# A nanobody against thiamine biosynthesis protein S

The target was thiamine biosynthesis protein S from Florideophyceae: MSIVYNTIFINGQAFNCAKSMSLKELLLYLEFDLSLIIIEYNNNIVNSCEFQNIFFNPQDQIEIITIVGGG

The starting nanobody, numbered sequentially along its chain, was: QLQLVESGGGLVQAGGSLRLSCTASGFMYSAGWFRQGPGKEREFVASISSNGLLTYYADSVKGRFTISRDNAKNTLYLQMNSLKSEDTAVYYCATRRTNRIILLDGNEADYWGKGTRVTVSS

Predicted starting complex, target first:
């Protein structure tokens, strides 16, 4: 196996994510609508313009907050 | 009509290893392994994204099982090490028609294999 995975936490669940996957790629692969979410990356809110520049370290904490029903 | 065929099951002693394969008749998107033990409900084992960059494991198999895929061969693998009697089950591969989410719930699977039996003797 040639892929090196880091353990990261997405909404408290442990996933194994390759070093080459950016936050933008992760969110799009999981089919999130980027206009309807708020992202906390290690307790910091990040803007969507930063998503493609963020790559994960081991044990990174990602909270995906879906904007629901609130006008 | 995607067809999935599992292989690699068999009888193995506790502590042993097996490698399961699942060959598909076409491209698999998000894919995973599920299992059903005697008298038990089907349970999730492991899943992998269509590009192989994201994996997820059930707590009961973390550190012992490794999911992987070879997209050129339309094949999904499960390497099972340090097998326990509790791992005795029929193992099924499953995949989704789309790449919408990583496959964590069998109710979201669109295609299933027939299963391959793994028996772990003590």
């Amino acid at each position: 196996m040639s892929i090196v995975y880091n353990t990261i936490f997405i909404n408290g669940q442990a996933f194994n994510c390759a070093k080459s996957m950016s936050l933008k790629e992760l969110l799009l692969y999981l089919e999130f609508d980027l206009s309807l979410i708020i992202i906390e990356y290690n307790n910091n809110i990040v803007n969507s313009c930063e998503f493609q520049n963020i790559f994960f370290n081991p044990q990174d904490q990602i909270e995906i907050i879906t904007i629901v029903g609130g006008g | 009509q995607l067809q999935l065929v599992e292989s690699g099951g068999g009888l193995v002693q506790a502590g042993g290893s097996l490698r399961l394969s699942c060959t598909a008749s076409g491209f698999m998107y998000s894919a995973g392994w599920f299992r059903q033990g005697p008298g038990k409900e089907r349970e999730f084992v492991a899943s992998i994204s269509s590009n192989g960059l994201l994996t997820y494991y059930a707590d009961s198999v973390k550190g012992r099982f490794t999911i992987s895929r070879d997209n050129a061969k339309n094949t999904l693998y499960l390497q099972m090490n340090s097998l326990k009697s509790e791992d005795t089950a029929v193992y099924y591969c499953a995949t989704r028609r789309t790449n919408r989410i990583i496959l964590l719930d069998g109710n979201e699977a669109d295609y299933w294999g027939k299963g391959t039996r793994v028996t772990v003797s003590s």

All structures and effects described here came from computation, and none was measured in an experiment.

## Design 1: I48W+S50N

Binder residues Ile48 and Ser50, which only grazed the target's Tyr5 and Tyr29 respectively, became tryptophan and asparagine. Predicted binding was far weaker than for the starting nanobody, which remained the incumbent. No reliable complex emerged. The bulky indole may have been hard to accommodate, but neither change was tested alone.

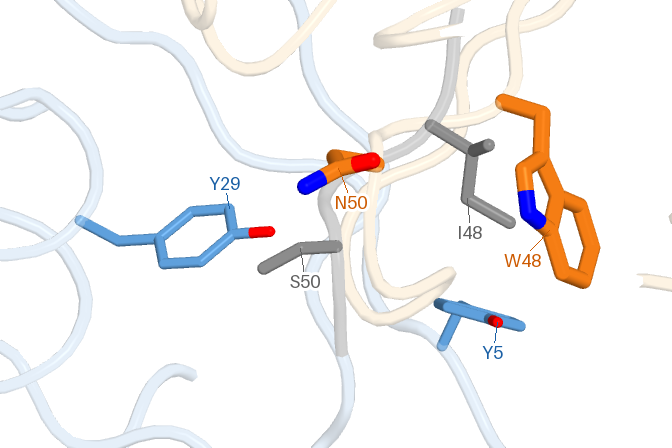
I48W+S50N near target Tyr5 and Tyr29, with old side chains gray, new ones orange and target residues blue. The close-ups each come from a single predicted structure, whose polar contacts are dashed; only those that persist from model to model count as bonds in the text.

## Design 2: G52S

Serine replaced the binder's Gly52, whose backbone hydrogen-bonded to target Tyr5. Predicted binding was essentially unchanged, and the incumbent stayed. The bond persisted, suggesting that this main-chain contact did not need glycine's flexibility.

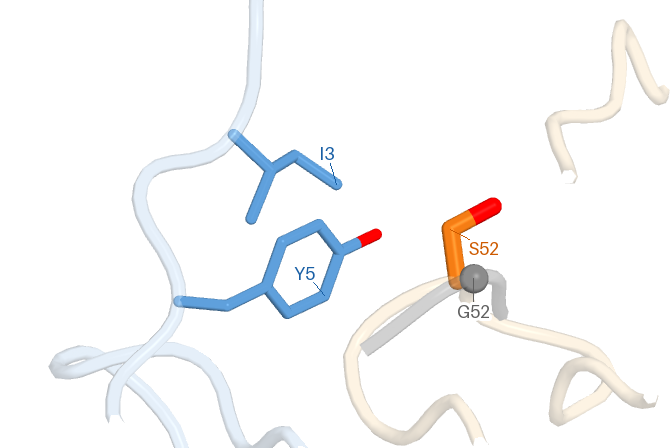
G52S beside target Ile3 and Tyr5.

## Design 3: N51S+L54T

Binder Asn51, which brushed target Met21, became serine, while Leu54, seated against target Phe15, Cys17 and Leu26, became threonine. The pair greatly weakened predicted binding and left no dependable binding mode. Threonine, shorter and more polar than leucine, probably suited that hydrophobic patch poorly, although N51S may have contributed.

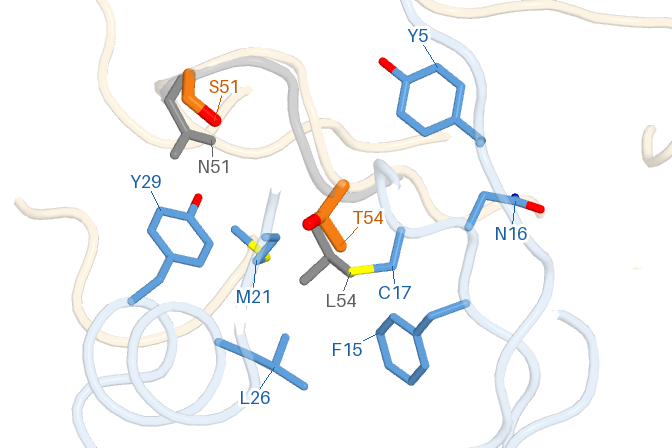
N51S+L54T laid onto the earlier pose, with target Phe15, Cys17, Met21 and Leu26.

## Design 4: I101F

The binder's Ile101, in marginal contact with target Leu30 and Glu31, became phenylalanine. Predicted binding stayed about level, so the change was not kept. Phe101 rested against both residues and made a backbone hydrogen bond with target Tyr29, but the added contacts brought no evident advantage.

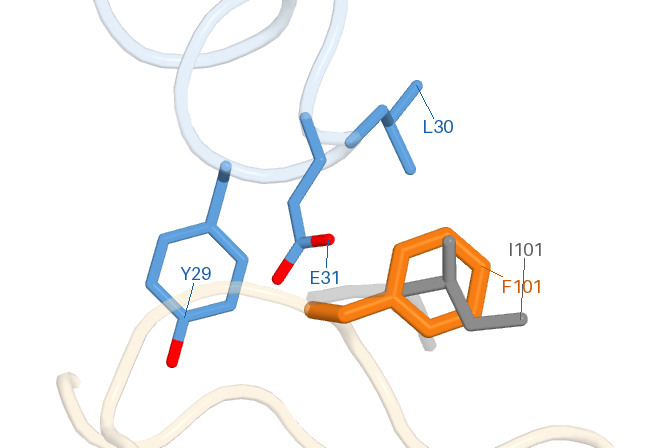
I101F beside target Tyr29, Leu30 and Glu31.

## Design 5: R100W

Tryptophan replaced binder Arg100, which lay against target Glu31 and shared a backbone hydrogen bond with it. Much weaker binding was predicted, and the nanobody could not be placed with confidence. A rigid, neutral ring was probably a poorer neighbor for the glutamate than a flexible, positive side chain.

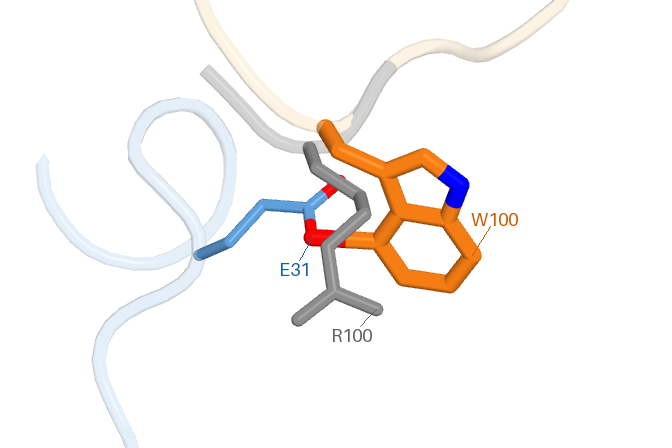
R100W beside target Glu31.

## Design 6: I101T

Binder Ile101, at the fringe of target Leu30 and Glu31, was next changed to threonine. This made little difference to predicted binding, and the incumbent stood. Thr101 leaned on Glu31. In this background the position apparently tolerated both small polar and large aromatic residues.

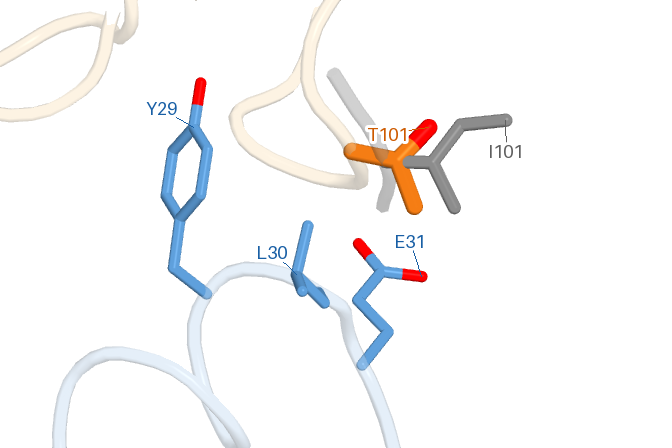
I101T beside target Tyr29, Leu30 and Glu31.

## Design 7: S49F+S50W

Two binder serines became aromatic: Ser49, which rested on target Tyr29, and Ser50, which only skimmed it. Predicted binding weakened. Phe49 still lay against the tyrosine and Trp50 still scarcely reached it, so the rings seemed to add bulk without finding new partners.

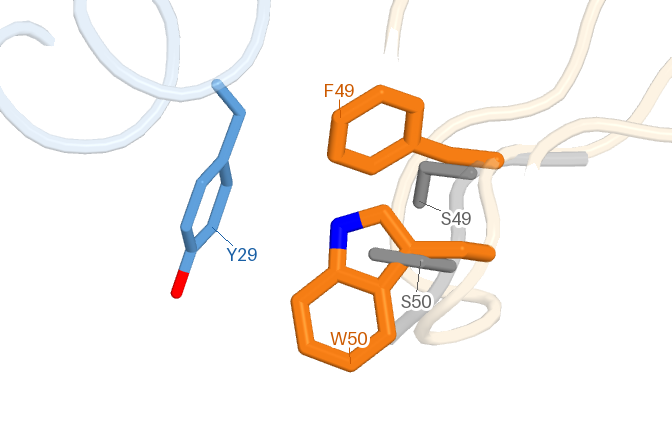
S49F+S50W beside target Tyr29.

## Design 8: S50G

Glycine removed the side chain of binder Ser50, a glancing neighbor of target Tyr29. Binding was predicted to be much the same, and serine was retained. The faint contact survived, implying that the hydroxyl contributed little at this stage.

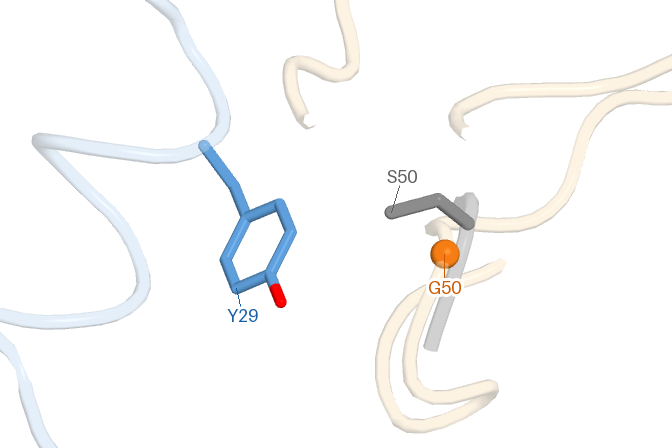
S50G beside target Tyr29.

## Design 9: Y29R

The nanobody's own Tyr29, which had no consistent contact with the target, became arginine. Predicted binding was stronger, and this design became the incumbent. Arg29 also lacked a steady partner, but binder Leu103 now packed against target Phe15. An indirect shift in the binding loops was possible, though the contacts did not establish a mechanism.

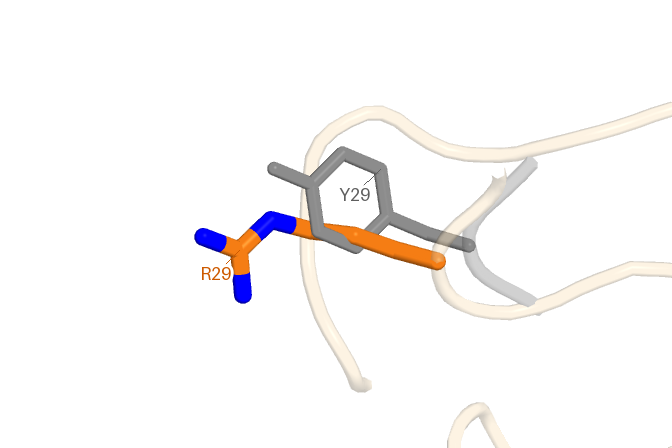
Y29R in the binder, with no target residue near enough to draw.

## Design 10: I101F

With Y29R in place, phenylalanine again replaced binder Ile101, which now grazed only target Leu30. Predicted binding fell far below the incumbent's. Phe101 made a backbone hydrogen bond with Leu30, and binder Ile102 took over from Leu103 against target Phe15. The loop may have settled into a less favorable arrangement, making a previously neutral change costly.

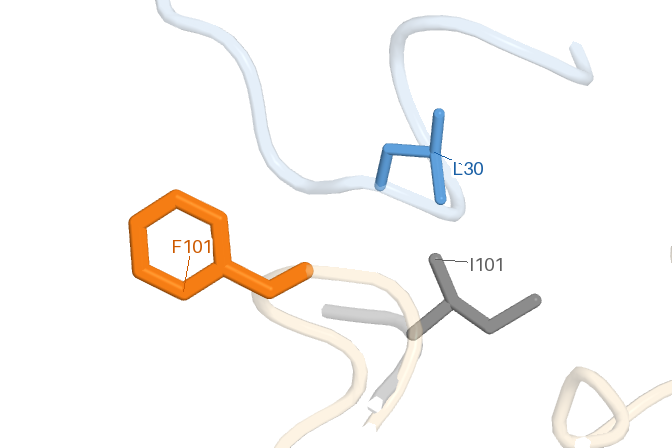
I101F near target Leu30, with the old binder laid onto the new pose.

## Design 11: I48F+L53W

Binder Ile48, now without a steady target contact, became phenylalanine, and Leu53 became tryptophan. That leucine had nestled among target Ile3, Ala18 and Met21, with its backbone hydrogen-bonded to that of Ala18. The result was far weaker predicted binding, with no trustworthy placement. Tryptophan may have overfilled the leucine's site, but its effect could not be separated from that of I48F.

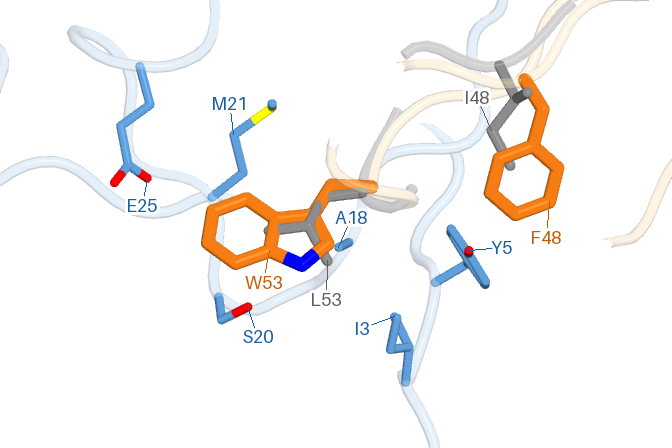
I48F+L53W near target Ile3, Tyr5, Ala18 and Met21.

## Design 12: L103G+L104R

Glycine replaced binder Leu103, which lay on target Phe15, and arginine replaced Leu104, which had no regular partner. Predicted binding was weaker than the incumbent's. Gly103 lost the Phe15 contact, Arg104 merely brushed target Gln13, and binder Asn99 lost a backbone hydrogen bond to target Glu31. Reduced nonpolar packing on Phe15 was one plausible cause.

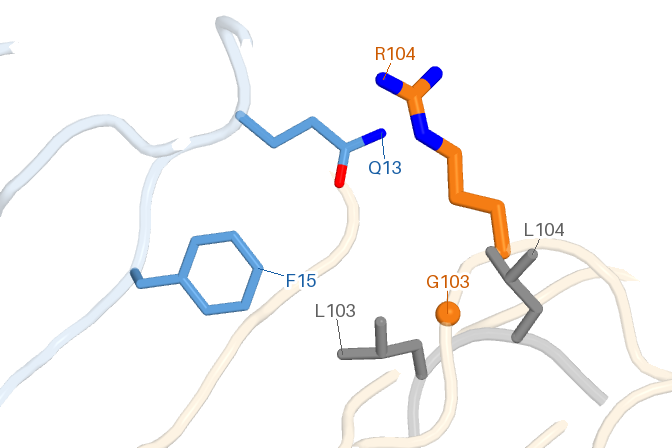
L103G+L104R beside target Gln13 and Phe15.

## Design 13: L54M+R100Y

Binder Leu54, surrounded by target Phe15, Cys17, Leu26 and Leu30, became methionine. Binder Arg100, by now only lightly touching target Tyr29, Leu30 and Glu31, became tyrosine. Together the changes sharply weakened predicted binding, and no convincing complex formed. Either the altered hydrophobic shape or the lost positive charge could have been responsible.

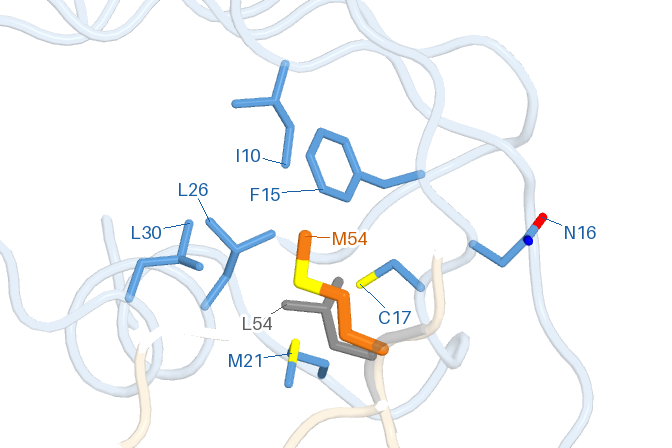
L54M among target Phe15, Cys17, Leu26 and Leu30.

## Design 14: L104N

Asparagine replaced binder Leu104, which made no lasting contact with the target. Predicted binding strengthened, making Y29R+L104N the incumbent. Asn104 found no steady partner either, and the backbone hydrogen bond between binder Asn99 and target Glu31 disappeared. The contacts did not explain the gain, but they suggested that this bond, also lost in design 12, was dispensable.

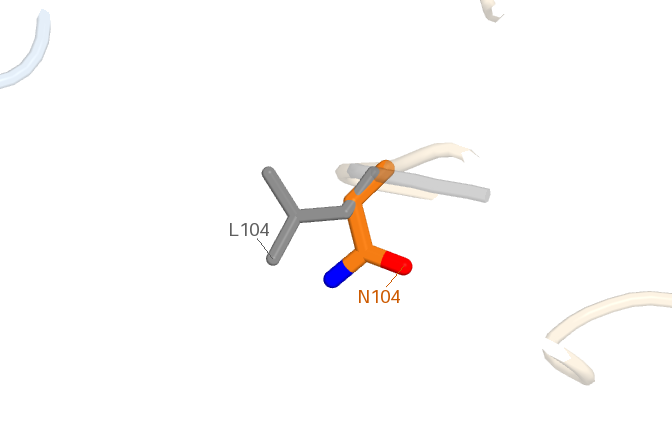
L104N, with no target residue close enough to be shown.

## Design 15: L53G+N99G

Glycines replaced binder Leu53, still set against target Ile3, Ala18 and Met21, and binder Asn99, which now rested on target Tyr29. Predicted binding was much weaker, and the nanobody's position became uncertain. Lost packing and a more flexible backbone were likely reasons, with neither change singled out.

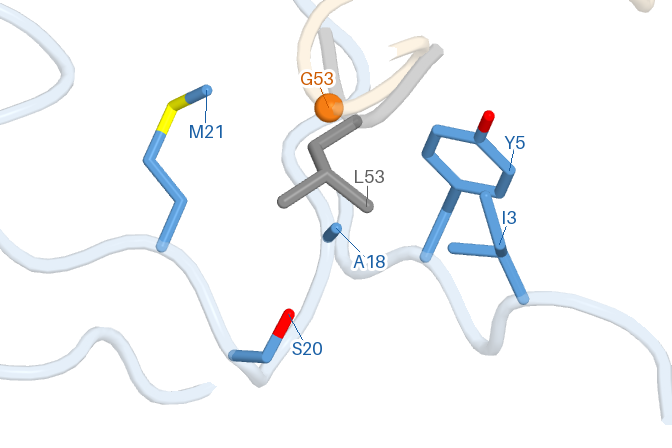
L53G near target Ile3, Ala18 and Met21.

## Design 16: G52S+I101F

Binder Gly52 became serine and Ile101 became phenylalanine. In the incumbent, their backbones hydrogen-bonded to target Tyr5 and Tyr29 respectively. Stronger binding was predicted, and both changes were kept.

Both bonds survived, and Phe101 packed against target Phe15 and Leu30, while binder Arg100 lost its backbone hydrogen bond to target Glu31. The ring plausibly covered more hydrophobic surface, although neither change was isolated in this background. Since I101F had earlier been neutral once and strongly unfavorable once, its value seemed to depend on the surrounding sequence.

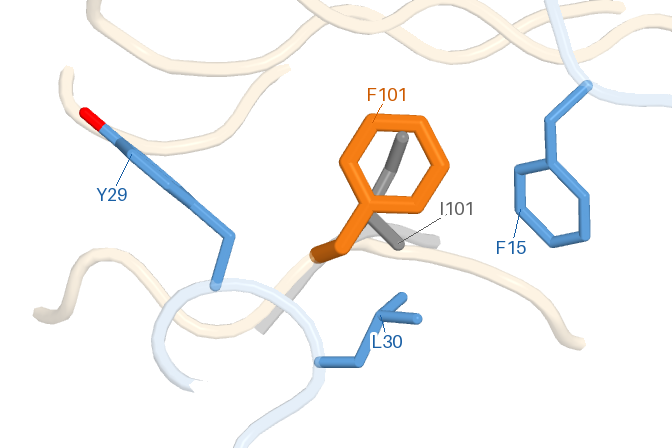
I101F beside target Phe15, Tyr29 and Leu30.

## Y29R+G52S+I101F+L104N

Design 16 was the best overall, with a confidently modelled interface and far stronger predicted binding than the starting nanobody.

Its sequence was: QLQLVESGGGLVQAGGSLRLSCTASGFMRSAGWFRQGPGKEREFVASISSNSLLTYYADSVKGRFTISRDNAKNTLYLQMNSLKSEDTAVYYCATRRTNRFILNDGNEADYWGKGTRVTVSS

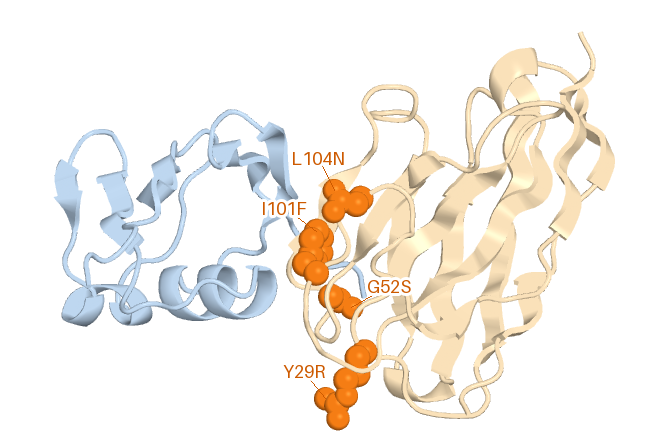
The whole final complex, with the target pale blue, the binder pale orange and side chains that differ from the start as orange spheres.

## What the predictions favored

The modelled interface centered on binder residues 53 to 56. Leu53 met target Ile3, Ala18 and Met21, while Leu54 met target Phe15, Cys17, Met21 and Leu26. Backbone hydrogen bonds joined binder Leu53 and Thr55 to target Ala18 and Asn16. Binder Tyr56 covered target Ala14 and Phe15 and hydrogen-bonded to Gln13, though neither Thr55 nor Tyr56 was varied. Small or polar binder residues at 49 to 52 bordered this core, contacting target Tyr5, Glu25 and Tyr29.

In the binder's other contacting loop, the predictions favored arginine at 100, which ended in a salt bridge with target Glu31, and leucine at 103 against target Phe15. Phenylalanine at 101 accompanied a gain only when it reached both Phe15 and Leu30 of the target. Binder Arg29 and Asn104 were favored without steady contacts of their own.

The predictions argued against paired aromatics at binder positions 49 and 50, and against every design that enlarged Ile48 or replaced Leu53, Leu54, Arg100 or Leu103, although only Arg100 was changed alone. On balance, they favored leucines on the target's hydrophobic patch, compact residues around its rim and a positive charge beside its Glu31.